# Side-chain replacements in a minibinder against FliS

FliS is a bacterial secretion chaperone for flagellin. The site addressed here was a largely helical surface of aliphatic side chains and glycines, bordered by polar and charged residues.

Target sequence: MLMNENGFNSYQNNQLEAKAASASPTELIVMLIDGFNDNLIKAKGHMANKRIYEKGEAINRCMNIVIGLDSAIDLQNGGEAAQNLAQLYTYIQSKLLEASSQNSIEVLDEIELLMNNLKEGWQGIS

Starting binder, 75 residues in three helices: SEEEIEKRELREVIGNLLGEVEEFEEAGELTEEDREFVEEIEEKVKKAKTVEELREIVVEVLRLLAALYLRRRAQ

In silico complex, binder last:
Amino acid sequence: MLMNENGFNSYQNNQLEAKAASASPTELIVMLIDGFNDNLIKAKGHMANKRIYEKGEAINRCMNIVIGLDSAIDLQNGGEAAQNLAQLYTYIQSKLLEASSQNSIEVLDEIELLMNNLKEGWQGIS
Amino acid sequence: SEEEIEKRELREVIGNLLGEVEEFEEAGELTEEDREFVEEIEEKVKKAKTVEELREIVVEVLRLLAALYLRRRAQ
Repeated sequence: MLMNENGFNSYQNNQLEAKAASASPTELIVMLIDGFNDNLIKAKGHMANKRIYEKGEAINRCMNIVIGLDSAIDLQNGGEAAQNLAQLYTYIQSKLLEASSQNSIEVLDEIELLMNNLKEGWQGIS
Repeated sequence: SEEEIEKRELREVIGNLLGEVEEFEEAGELTEEDREFVEEIEEKVKKAKTVEELREIVVEVLRLLAALYLRRRAQ
């Protein structure tokens, strides 16, 4: 893999930092959903390989992200949609606990589908 | 009071989100600028007196976390 760590990585990082700093609330939420899904994928892998501690850490990261999103519903500014978002985030929190308790990849797949649907909704209005 | 409960919950949320940022530090993914920003956030949390101030801090940490995820995906 050929990457110019000195020049190219610095240039990429500057562009990415500027994008995050100037991101609209919608863009920010999409980026956080991506982070959530990355950890969800890690949780599935750990669950499949019976790495109980690592699975718990990955699910806890998902939990922290969704609780953070719930705490920042003003960022999402939904009006009537704000109540629906709060209910969705509460449901996802409950499902994360269910998935962890049951070691259920199927429940994690359900959560991922819900978050992807939410992401598509945000991308449709951004 | 309900306000004091909400402040406590928001401080816990901020602490947990900063814990996620620390995972990026353990992976070697924080710049010195990121570390300085974390220090500023920690000072803001200590000085915060209202729910609105704490919610703004949650947004600041979420913005940092989003930047970290974006950088990680670019690698």

Every structure and binding outcome described here was computed, not measured.

## N16K

Binder N16, in helix 1, rested against FliS N64. Lysine there was predicted to make a tighter binder than the starting sequence. K16 kept the same partner, so the contacts did not explain the gain. This mutant became the parent sequence.

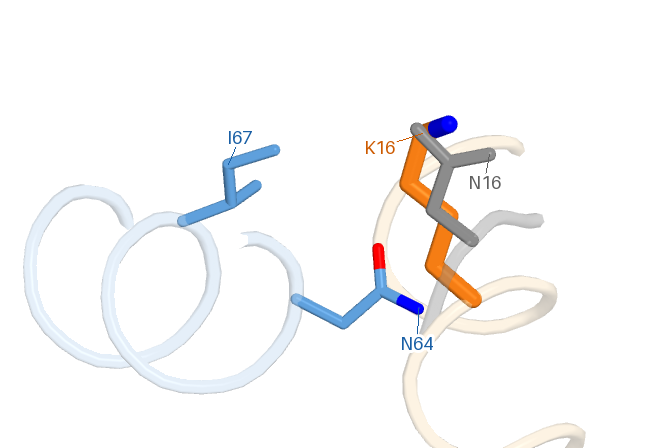
N16K beside FliS N64 and I67, with the old side chain gray, the new one orange and target residues blue. The close-ups each come from a single predicted structure, whose polar contacts are dashed; a bond that most other predictions lack is treated as absent in the text.

## V13S, E33Q, F37D and Y69I

Binder V13 touched FliS I67 and S71, while E33 and F37 had no stable partners. Y69, in helix 3, lay against target G35 and I65 and hydrogen-bonded to N39. The mutant performed worse than the parent sequence in the prediction. S13 only grazed target S71 and I69 kept only G35, so lost packing at either position may have mattered.

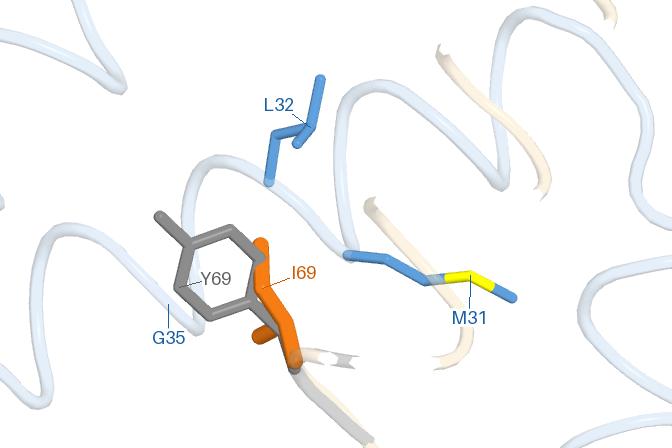
Y69I near FliS M31, L32 and G35, with the old binder superposed on the new pose.

## K16T, E20G, E36W and V58Y

Binder K16 and E20 both met FliS N64, with E20 also touching R61. V58 brushed target G68 and S71, and E36 had no lasting contact. The computed outcome was strongly negative for binding, and no reliable complex emerged. Glycine may have weakened helix 1, or tyrosine crowded the interface.

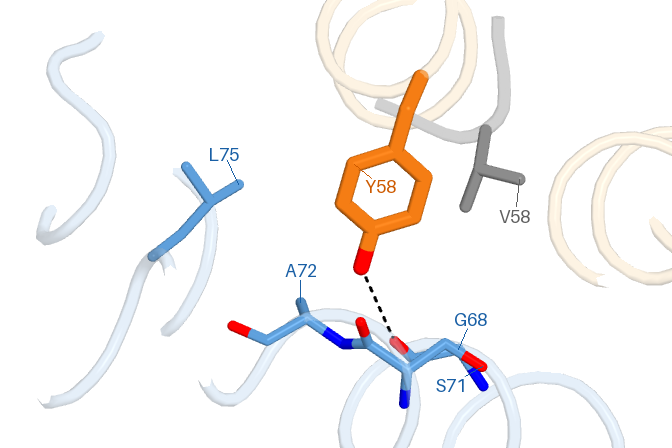
V58Y with FliS G68, S71, A72 and L75.

## V13M, E20D, E33D and A66I

Binder A66, in helix 3, sat against FliS M31. V13 and E20 contacted the target stretch from R61 to S71, and E33 was free. The predicted verdict was highly unfavorable. The binder could not be placed with confidence, and no single replacement could be blamed.

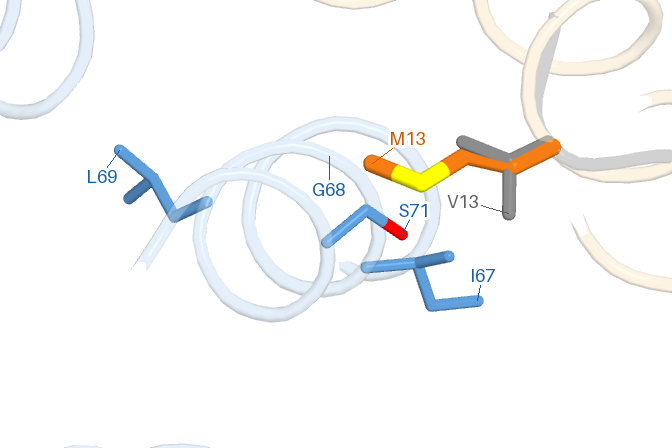
V13M near FliS I67, G68 and S71, with the mutant superposed on the earlier design's pose.

## K16F and A66I

Binder K16 lay against FliS N64, and A66 against M31. Replacing both was expected to give a much looser binder. Again no dependable pose emerged, which cast suspicion on the recurring isoleucine without clearing the phenylalanine.

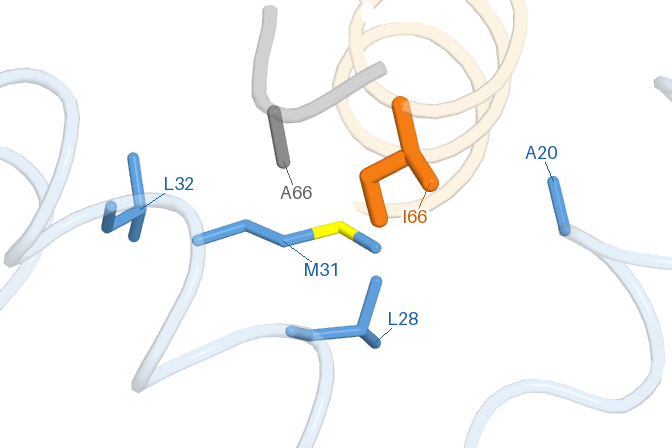
A66I among FliS A20, L28, M31 and L32.

## A66M

Here only the binder alanine facing FliS M31 changed. The modelled mutant performed far worse than the parent sequence and had no trustworthy pose. Together with the isoleucine mutants, this suggested that position 66 had room for little more than a methyl group.

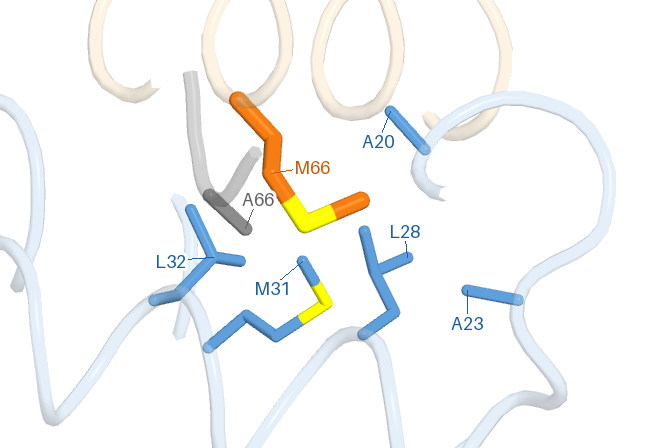
A66M among FliS A20, A23, L28, M31 and L32.

## F37K

Binder F37, in helix 2, made no persistent contact with FliS. The computed effect of lysine was positive for binding, and it was carried forward. K37 found no partner either, so any benefit was probably indirect, perhaps through added positive charge facing an acidic target.

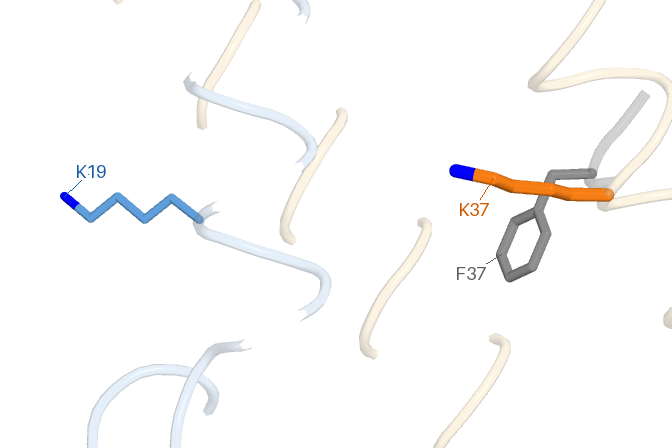
F37K with FliS K19.

## T31D and Y69I

Binder T31 was a loop residue without a target partner, whereas Y69 engaged FliS G35, N39 and I65. The predicted verdict was unfavorable. I69 touched target L32 and G35 but lost I65 and the hydrogen bond, and D31 sat near target E17. Either those losses or charge repulsion could have outweighed a new salt bridge from binder E23 to FliS R61.

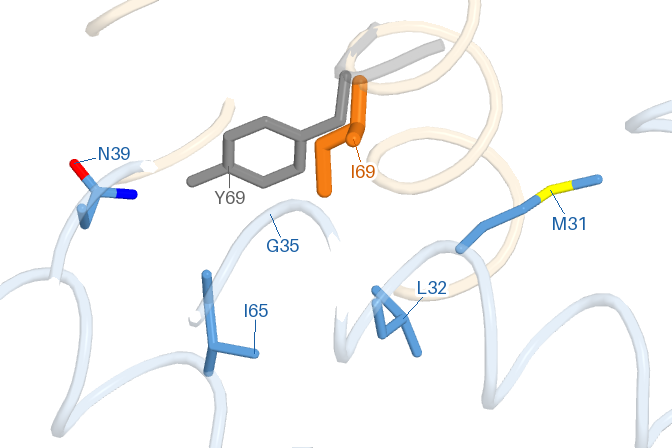
Y69I with FliS L32, G35, N39 and I65.

## K16M

Binder K16 leaned on FliS N64. Methionine was predicted to loosen binding relative to the parent sequence. M16 additionally reached target I67, but binder V13 lost target S71. The extra hydrophobic contact apparently did not make up for that shift or for the missing charge.

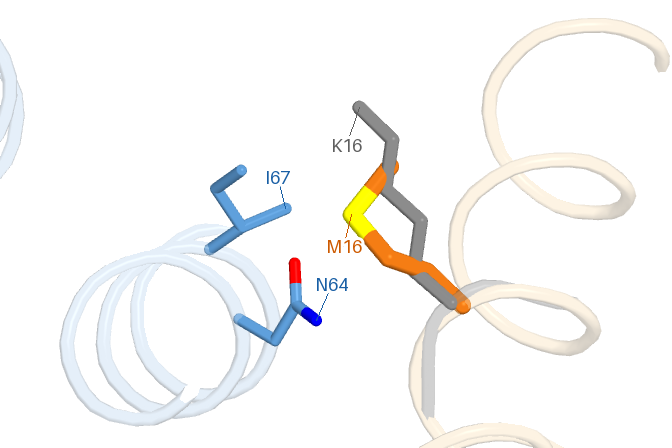
K16M beside FliS N64 and I67.

## E26K

Binder E26, in helix 1, had no regular partner on FliS. The mutant performed on par with the parent sequence in the prediction and was not kept. K26 also stayed clear of the target, suggesting that positive charge did not help everywhere.

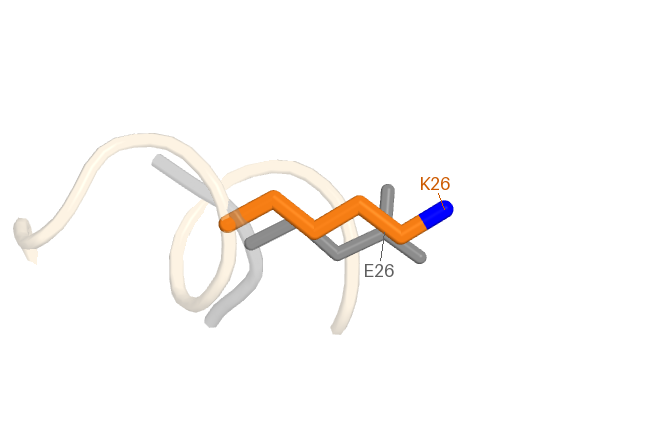
E26K, with no target residue near enough to draw.

## K16F

The binder lysine against FliS N64 was now replaced by phenylalanine alone. The computed outcome was strongly negative for binding. Like methionine, F16 touched target N64 and I67, and binder E23 bridged to target R61, though now close to the like-charged E57. Position 16 seemed to prefer a polar tip, and to tolerate a rigid ring least.

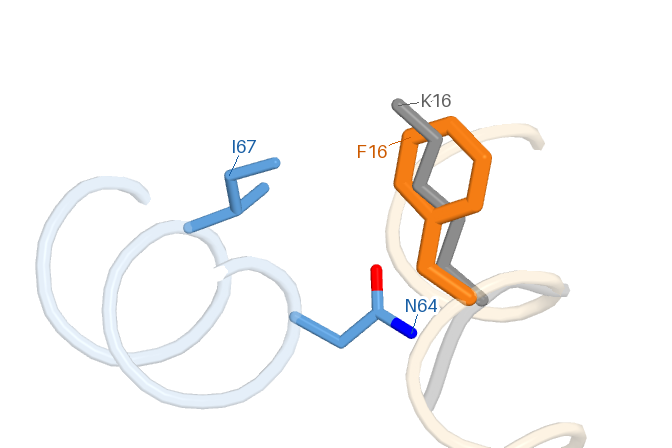
K16F beside FliS N64 and I67.

## K46E and A67L

Binder A67, in helix 3, scarcely reached FliS A20, and K46, in helix 2, had no steady contact. The predicted verdict was favorable, and both replacements entered the parent sequence. L67 spread across target L16, E17 and A20, and binder E23 formed a salt bridge with target R61. Since E46 remained unengaged, leucine filling spare room was the likelier cause, although it was not tested alone.

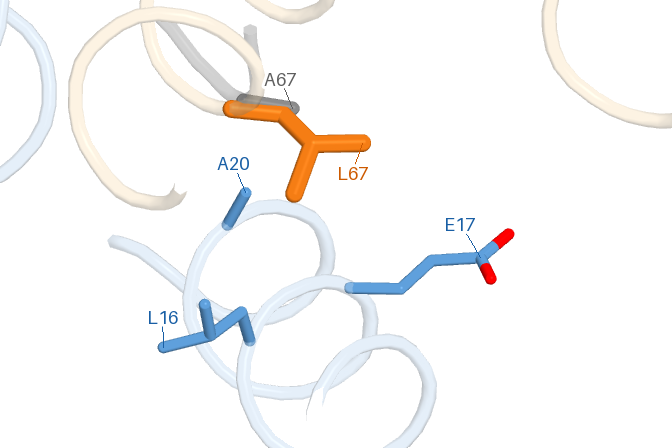
A67L with FliS L16, E17 and A20.

## Y69A

Binder Y69 covered FliS G35 and I65 and hydrogen-bonded to N39. Alanine was expected to make a much looser binder. A69 held no stable contact, and binder A66 and R73 lost their packing on target L32 and D34, respectively. A glycine leaves a hollow on a helix, which alanine was probably too short to fill.

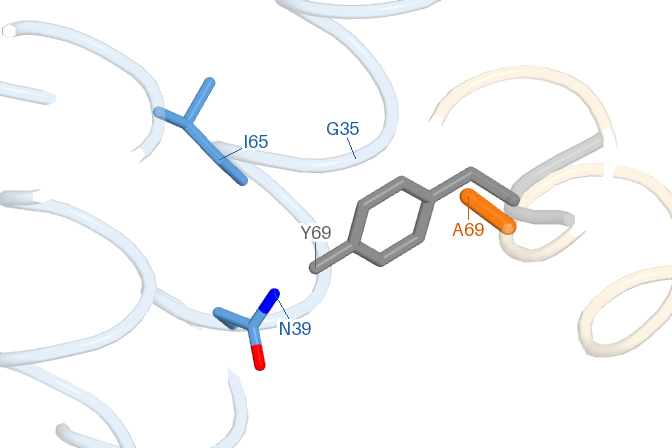
Y69A with FliS G35, N39 and I65.

## L62G

Binder L62, in helix 3, nestled against FliS L32 and G68. The modelled mutant performed far worse than the parent sequence, with no convincing docked arrangement. Glycine probably removed a hydrophobic anchor and may also have destabilized the helix.

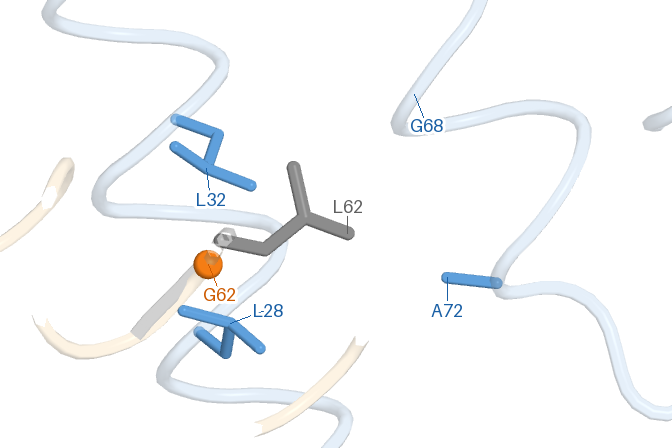
L62G among FliS L28, L32, G68 and A72.

## L70I

Binder L70 contacted FliS L16, K19 and M31. The computed outcome for isoleucine was flat, and the parent sequence stood. I70 retained target L16 and M31, suggesting that the K19 contact was dispensable.

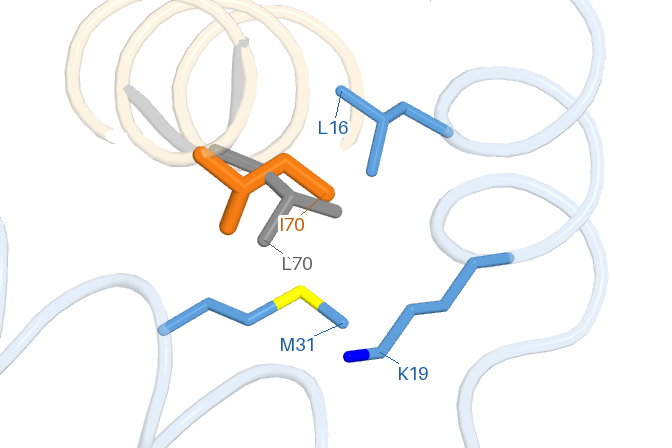
L70I with FliS L16, K19 and M31.

## E3S, K16F, R63K and R71K

Binder R63 hydrogen-bonded to the backbone of FliS A20, A21 and A23 and lay against A20 and L28. K16 touched target N64, R71 touched target L16, and E3 was free. The predicted verdict was highly unfavorable. K63 kept only target L28, F16 met I67, and K71 paired with E17. Losing the backbone bonds plausibly hurt, but K16F had been very damaging by itself.

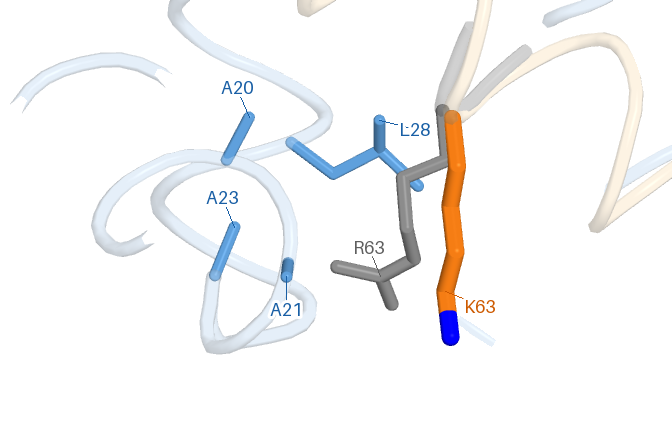
R63K with FliS A20, A21, A23 and L28.

## E9Y, E33S, Y69L and L70V

Binder E9 had no firm contact, and E33 sat near the like-charged FliS E17. Y69 held target G35, N39 and I65, while L70 met L16, K19 and M31. Together the replacements were predicted to make a tighter binder, and all were kept.

S33 hydrogen-bonded to target E17, Y9 skimmed I67, D70 and S71, and binder E20 gained a salt bridge to target R61. L69 retained only target G35, and V70 only M31. Relief of repulsion may have outweighed the lost contacts, and leucine may have suited helical position 69 better than beta-branched isoleucine, but neither effect was isolated.

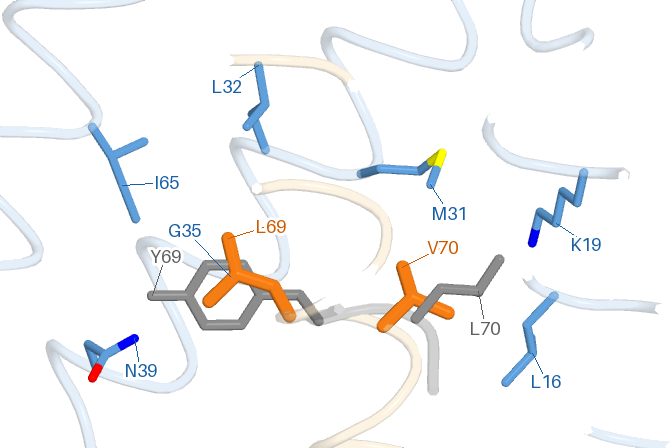
Y69L and L70V with FliS L16, K19, M31, G35, N39 and I65.

## Y9F, R63V, L67K and R71S

Binder R63 bonded to the backbone of FliS A20 and A23, L67 covered target L16, E17 and A20, and R71 touched L16. Y9 made only glancing contacts. The mutant performed far worse than the parent sequence in the prediction. V63 touched target A20 and L28 without the backbone bonds, K67 kept leucine's partners and hydrogen-bonded to target N13, and F9 and S71 hardly reached FliS. Losing R63 was a plausible but unproven cause.

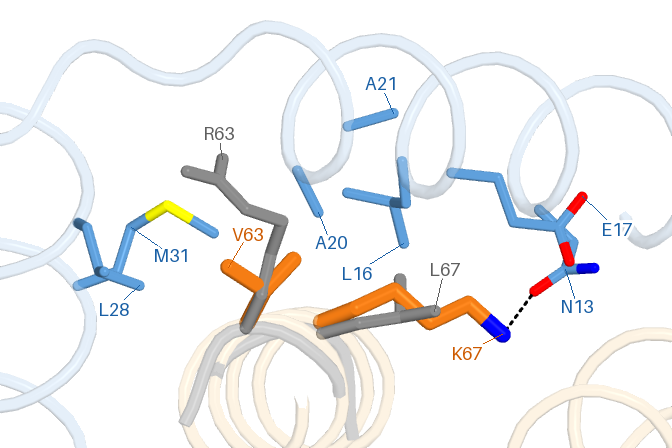
L67K and R63V with FliS N13, L16, E17, A20 and L28.

## The final design and what FliS favored

The best design carried E9Y, N16K, E33S, F37K, K46E, A67L, Y69L and L70V. It was predicted to bind far better than the start, with a confidently modelled interface.

Final sequence: SEEEIEKRYLREVIGKLLGEVEEFEEAGELTESDREKVEEIEEKVEKAKTVEELREIVVEVLRLLALLLVRRRAQ

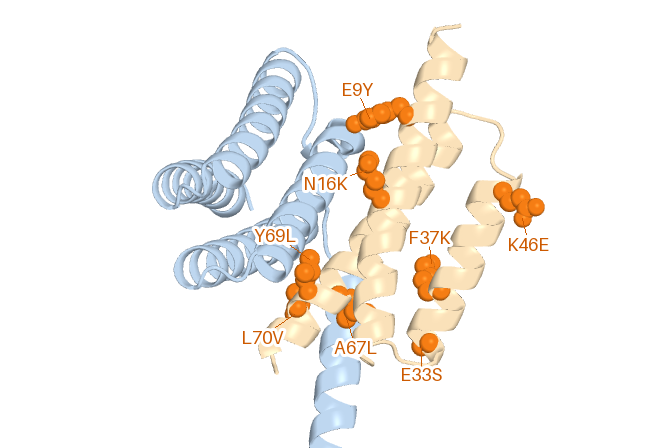
The final complex, with FliS pale blue, the binder pale orange and side chains that differ from the start as orange spheres.

Binder helix 3 carried most of the interface. The predictions favored leucine at 62 against FliS L32 and G68, a small alanine at 66 against M31 and L32, and tyrosine or leucine at 69 over G35. Less directly, they supported arginine at 63 for the target backbone and leucine at 67, while position 70 accepted several branched aliphatic residues.

Around this core, the favored design placed binder V13 on FliS I67 and S71 and matched charges: binder E20 and E23 with target R61, R55 with target D74, and R73 with target D34 and D38. Lysine did best among the residues tried at binder positions 16 and 37. The predictions argued against bulk at 66, truncation at 62 or 69, hydrophobic residues at 16 and, more tentatively, acidic side chains near FliS E17.